The target was the glycerol operon regulatory protein from Micrococcaceae, possibly a single domain of it: MTEPRRSSVQSVERALALIEVVASRGGAATLSELSSVTDLPAATVHRLLRTLITSGYLVQMQDRRYGLSDKLVPIGDAAARRNRL

The starting design was an antibody Fv, numbered sequentially along each chain: VH: EVQLVESGGGLVQPGGSLRLSCVASGLTFDDYVISWVRQAPGKGLEWVSAIIDDAGVIYYSDSVKGRFTISRDSSMNTLYLQMDSLRVEDTAVYFCARAGDDYVGDDGDGTDAFAYWGQGTLVTVSS VL: QSVVTQPPSVSAAPGQKVTISCSGGSFSNPNYDVSWYQQLPGTAPKLLIYDDNKRPSGIPDRFSGSKSGTSATLDITGLQTGDEADYYCGTAKGSTLAWVFGGGTKLTVL

All structures and effects described here were computed, with a model rather than an assay deciding each outcome.

The first mutant was VH Val57Ala, in CDR-H2, where the valine had packed against Leu31 on a target helix. The change was predicted to be neutral for binding, and the starting design remained the running best. Alanine only grazed that leucine, while VH Asp101 gained contact with the target's Arg47. Either the hydrophobic contact was worth little or the gain elsewhere offset its loss.

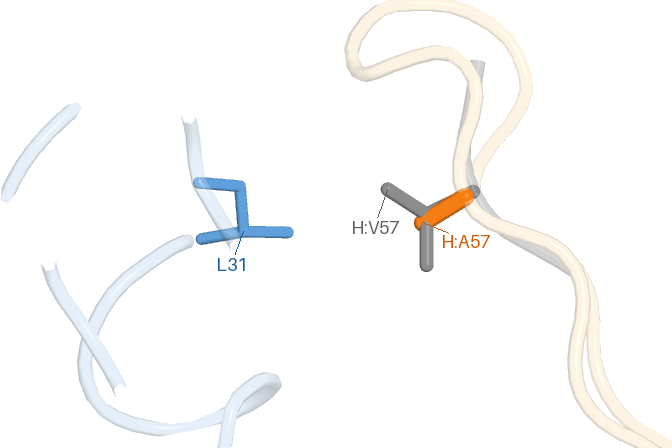
VH Val57Ala beside target Leu31, with the old side chain in gray, the new one in orange and the target in blue. The close-ups each come from a single predicted structure, whose polar contacts are dashed; the text follows the consensus of the predictions, so the two can differ.

The next mutant was VH Tyr32Glu/VL Ser95Thr. The tyrosine, in CDR-H1, had brushed the target's His46, and the serine, in CDR-L3, had rested against its Ser35. Carrying this pair, the antibody was probably a stronger binder, by the model's estimate, and it became the running best. VL Thr95 packed against target Ser35, Ser36, Asp39 and Leu40 and made backbone hydrogen bonds with Ser35 and Ala42. VH Glu32 had no steady partner, but VH Asp101 packed against target Arg47 and formed a salt bridge with Arg50. Threonine's extra methyl group may have improved the fit, and the added acid may have suited a basic surface, but neither mutation was tested alone.

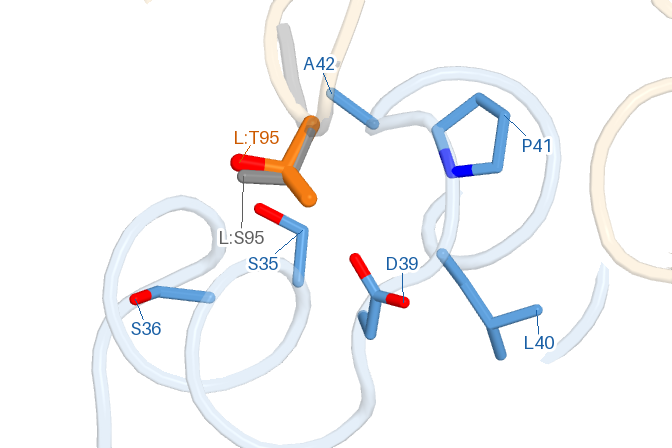
VL Ser95Thr with target Ser35, Ser36, Asp39, Leu40 and Ala42.

VH Ala99Arg replaced a CDR-H3 residue that had made no steady contact with the target. Placed in the running best, it seemed favorable to predicted binding and was carried forward. The arginine hydrogen-bonded to the target's Ala43 backbone and His46, and packed against Arg47. VH Gly110 gained a backbone hydrogen bond to that same arginine, while VL Pro30 lost contact with target Arg6. A long side chain tipped with hydrogen-bond donors could apparently reach a helix that alanine could not, and this seemed to outweigh the repulsion between neighboring positive charges.

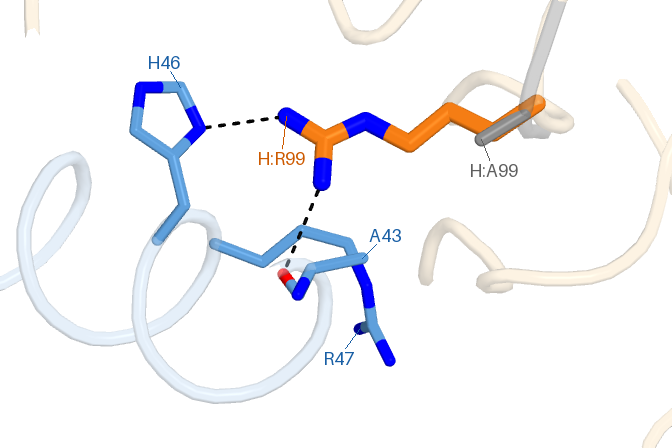
VH Ala99Arg with target Ala43, His46 and Arg47.

VH Asp31Asn removed the charge from a CDR-H1 residue that, in the running best, lay only lightly against the target's His46 and Arg50. The change seemed to do nothing to modelled binding and was not kept. The asparagine made a backbone hydrogen bond with Arg50, and the unchanged outcome suggested that a neutral polar residue could serve here as well as an acid.

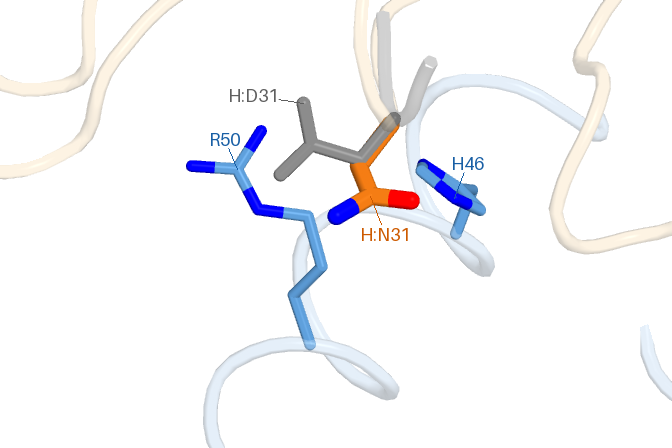
VH Asp31Asn with target His46 and Arg50.

VH Arg99Glu reversed the charge of the residue that bonded to the target's Ala43 and His46 and lay against its Arg47. Under this mutation, predicted affinity went down sharply, and the arginine stayed. Glutamate barely reached Ala43 and formed no salt bridge with Arg47. VL Thr95 also lost its backbone bond to target Ala42, although VH Asp109 gained a salt bridge with target Arg14. A charged carboxylate cannot donate hydrogen bonds, so complementary charge was probably a poor exchange for the arginine's specific interactions.

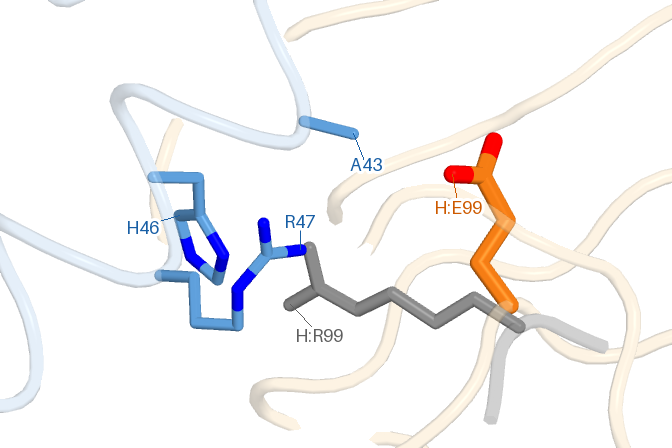
VH Arg99Glu with target Ala43, His46 and Arg47.

VH Ala55Leu enlarged a CDR-H2 residue that packed on the target's Leu31. Per the model, binding moved neither up nor down, and the running best was unchanged. Leucine kept that contact and reached target Tyr66 as well. However, the backbone hydrogen bonds from VH Asp53 to target Arg64 and from VH Asp54 to target Gln60 disappeared, as did the bond from VH Tyr59 to target Ser32. The extra packing may have been paid for by a shift in the loop.

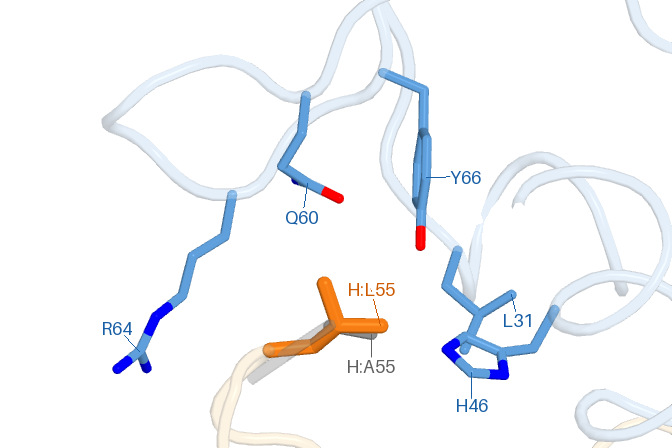
VH Ala55Leu with target Leu31, Gln60, Arg64 and Tyr66.

VH Arg99Leu put a hydrophobic side chain in place of the arginine bonded to the target's Ala43 and His46. The change was predicted to hurt binding and was discarded. Leucine made only glancing contact with Ala43. The backbone bond to target Arg47 passed from VH Gly110 to VH Thr111, and VH Asp112 lost its packing on target Ala43 and its bond to the backbone of target Thr44. Relieving the like-charge repulsion apparently did not compensate for the loss of reach and hydrogen bonding.

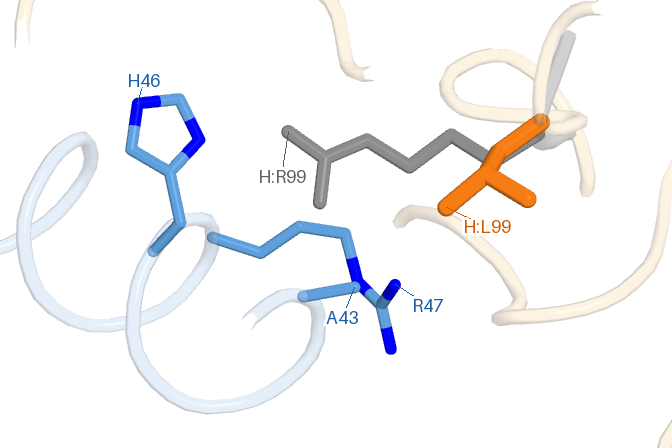
VH Arg99Leu with target Ala43, His46 and Arg47.

VH Arg99Asp substituted a short acid for the same arginine, beside the target's Ala43, His46 and Arg47. Carrying it, the antibody was expected to be a weaker binder than the running best, which was retained. Aspartate scarcely touched Ala43, and VH Val33 lost its packing on that target residue. This again pointed to a need for a long hydrogen-bond donor, though the contacts did not make clear why aspartate cost less than glutamate.

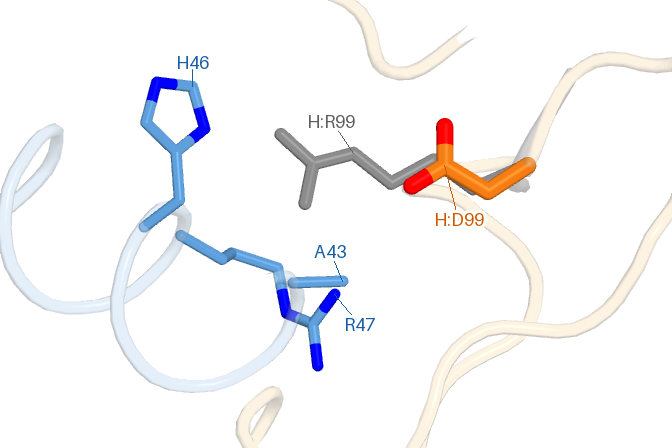
VH Arg99Asp with target Ala43, His46 and Arg47.

VH Asp54Phe/Arg99Trp introduced aromatic rings into CDR-H2 and CDR-H3. Both original residues had hydrogen-bonded to the target's His46; the aspartate had also made a backbone bond with Gln60, and the arginine had engaged Ala43 and Arg47. The pair seemed unfavorable to computed binding and was set aside. Phenylalanine kept the backbone bond and packed on Gln60, and tryptophan packed on Ala43, but neither held His46. VH Gly110 lost its bond to target Arg47, and VH Asp112 loosened on target Ala43 and Thr44. Bulk seemed a poor substitute for polar contacts, although the cost could not be divided between the mutations.

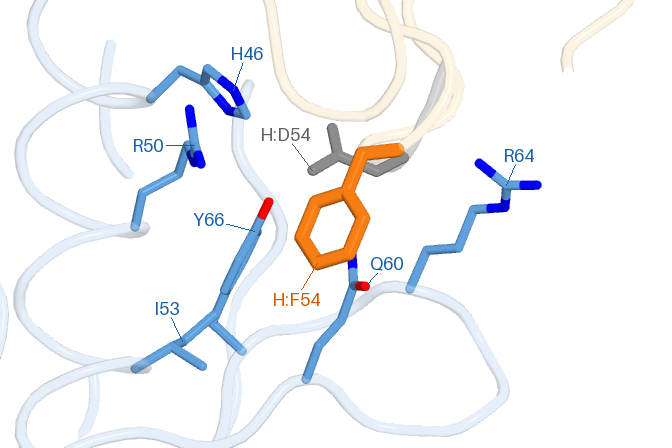
VH Asp54Phe with target His46, Gln60, Arg64 and Tyr66.

VH Ile52Lys placed a positive charge where a CDR-H2 isoleucine had packed against the target's His46. The change seemed to hurt predicted binding severely, and isoleucine was kept. The model could not place this mutant on the target with confidence, so no new contacts could be read. Lysine may have been unable to replace a snug hydrophobic contact without partly burying its charge.

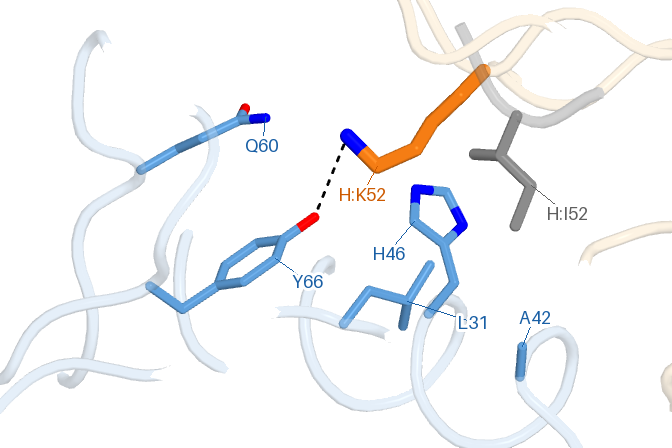
VH Ile52Lys with target Leu31, His46 and Tyr66.

VL Asn31Asp altered a CDR-L1 residue that hydrogen-bonded to the target's Arg14 and Asp39 backbone and packed on its Leu40. Under this mutation, predicted affinity held steady, and the running best stood. Aspartate formed a salt bridge with Arg14 and stayed against Leu40, but gave up the bond to Asp39, while VH Asp112 lost packing on target Thr44. The new ion pair probably just balanced these losses.

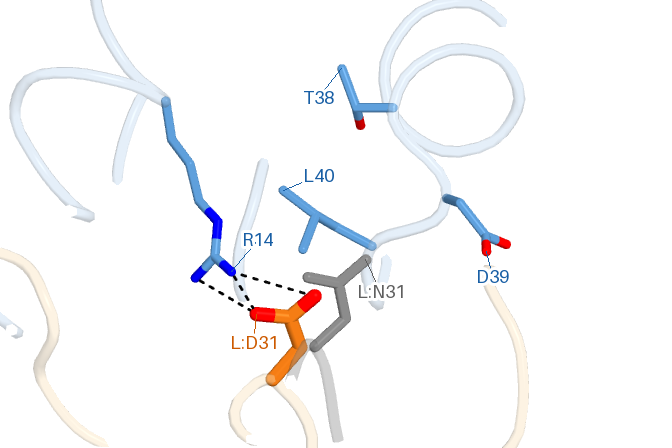
VL Asn31Asp with target Arg14, Asp39 and Leu40.

VH Tyr59Phe removed the hydroxyl from a CDR-H2 tyrosine that hydrogen-bonded to the target's Ser32. Per the model, binding moved in neither direction, and the mutation was not adopted. Phenylalanine only skimmed the serine. In CDR-H3, VH Arg99 and Gly110 lost contacts with target Arg47, while VH Asp102 packed on it and formed a salt bridge with target Arg50. The tyrosine's bond appeared dispensable, though this rearrangement could have masked a cost.

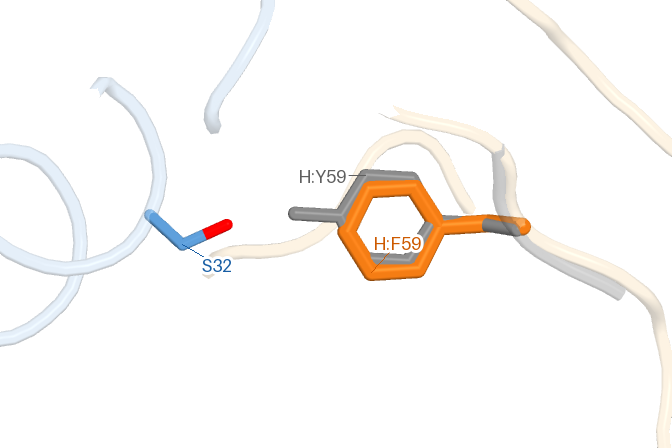
VH Tyr59Phe with target Ser32.

VH Gly56Asp added a side chain at a CDR-H2 position that had hardly touched Arg64, on a target strand. The change was predicted to help binding, and the mutant became the running best. Aspartate packed against that arginine, with no contacts gained or lost elsewhere. No salt bridge was seen, so the benefit plausibly came from closer packing and a more general attraction between opposite charges.

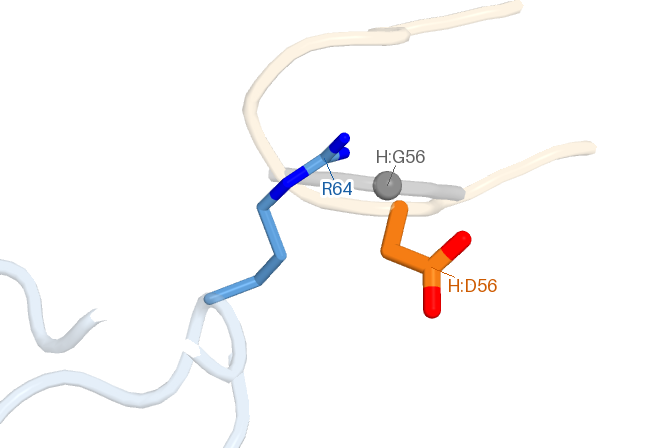
VH Gly56Asp with target Arg64.

VH Arg99Glu/VL Asn31Ile replaced both the arginine that engaged the target's Ala43, His46 and Arg47 and the asparagine that engaged its Arg14, Asp39 and Leu40. Carrying these mutations, the antibody was predicted to be a far weaker binder, and neither was kept. Isoleucine traded hydrogen bonds for packing on target Arg14, Leu40, Pro41 and Thr44, while glutamate again barely met Ala43. VH Asp112 loosened on target Ala43 and Thr44, and VH Asp54 replaced VH Asp31 in bonding to target His46. Since VH Arg99Glu alone had caused a large drop, it could explain this one, leaving the isoleucine's own effect unknown.

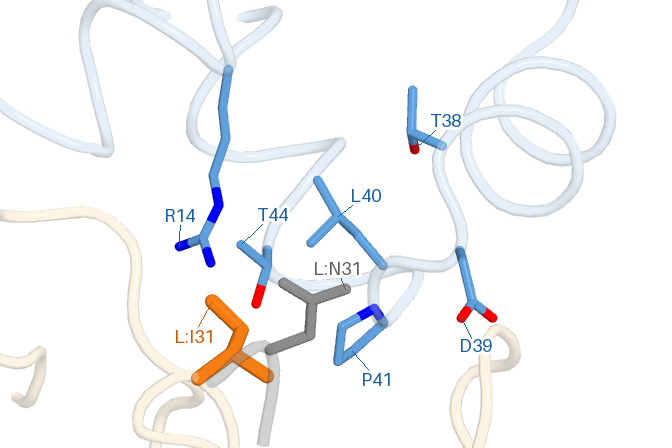
VL Asn31Ile with target Arg14, Leu40, Pro41 and Thr44.

VH Gly110Ala/VL Thr95Leu changed a CDR-H3 glycine that by now only brushed the target's Arg47, together with the threonine nestled against its Ser35, Ser36, Asp39, Leu40 and Ala42. It seemed that this pair was unfavorable to predicted binding, and the running best was retained. Alanine added no contact. Leucine preserved the backbone bonds but no longer packed on the target serines, and VH Asp112 lost packing on target Thr44. Leucine may have fitted less well than the compact threonine, or alanine may have strained CDR-H3; the mutant could not distinguish these explanations.

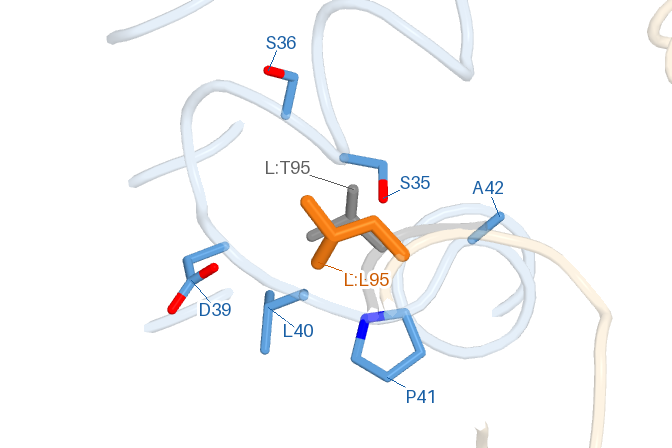
VL Thr95Leu with target Ser35, Ser36, Asp39, Leu40 and Ala42.

The best design overall carried VH Tyr32Glu/Gly56Asp/Ala99Arg and VL Ser95Thr: VH: EVQLVESGGGLVQPGGSLRLSCVASGLTFDDEVISWVRQAPGKGLEWVSAIIDDADVIYYSDSVKGRFTISRDSSMNTLYLQMDSLRVEDTAVYFCARRGDDYVGDDGDGTDAFAYWGQGTLVTVSS VL: QSVVTQPPSVSAAPGQKVTISCSGGSFSNPNYDVSWYQQLPGTAPKLLIYDDNKRPSGIPDRFSGSKSGTSATLDITGLQTGDEADYYCGTAKGTTLAWVFGGGTKLTVL

It was predicted to bind far better than the starting design, through a confidently modelled interface in which VH Glu32 now formed a salt bridge with the target's Arg50.

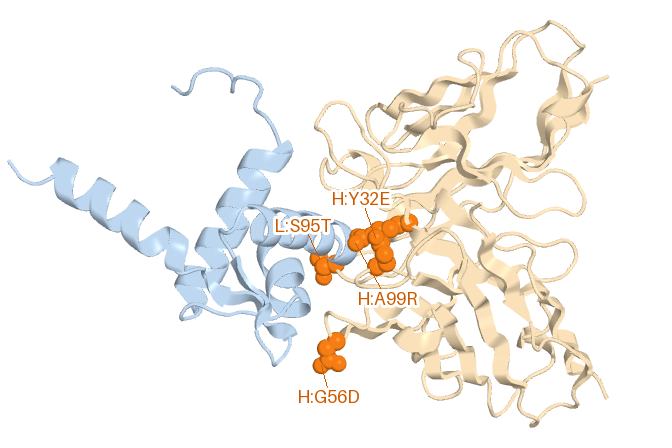
The final complex, with the target in pale blue, the antibody in pale orange and the side chains that differ from the start as orange spheres.

The predictions favored an interface centered on the target helix running from Ala42 to Arg50. There they preferred arginine at VH 99, bonding to target Ala43 and His46, and the hydrophobic isoleucine at VH 52, packed on that histidine. Acids faced the target's arginines: VH Asp56 at Arg64, VH Glu32 at Arg50 and the unvaried VH Asp112 at Arg47. Beside the target's Asp39 to Pro41 loop, a compact threonine at VL 95 appeared suitable, though it was only ever changed together with another residue. VH 31, 55, 57 and 59 and VL 31 each tolerated a substitution without gain. The predictions argued against lysine at VH 52, against acidic or hydrophobic residues at VH 99, and against trading well-placed hydrogen bonds for bulk or complementary charge alone.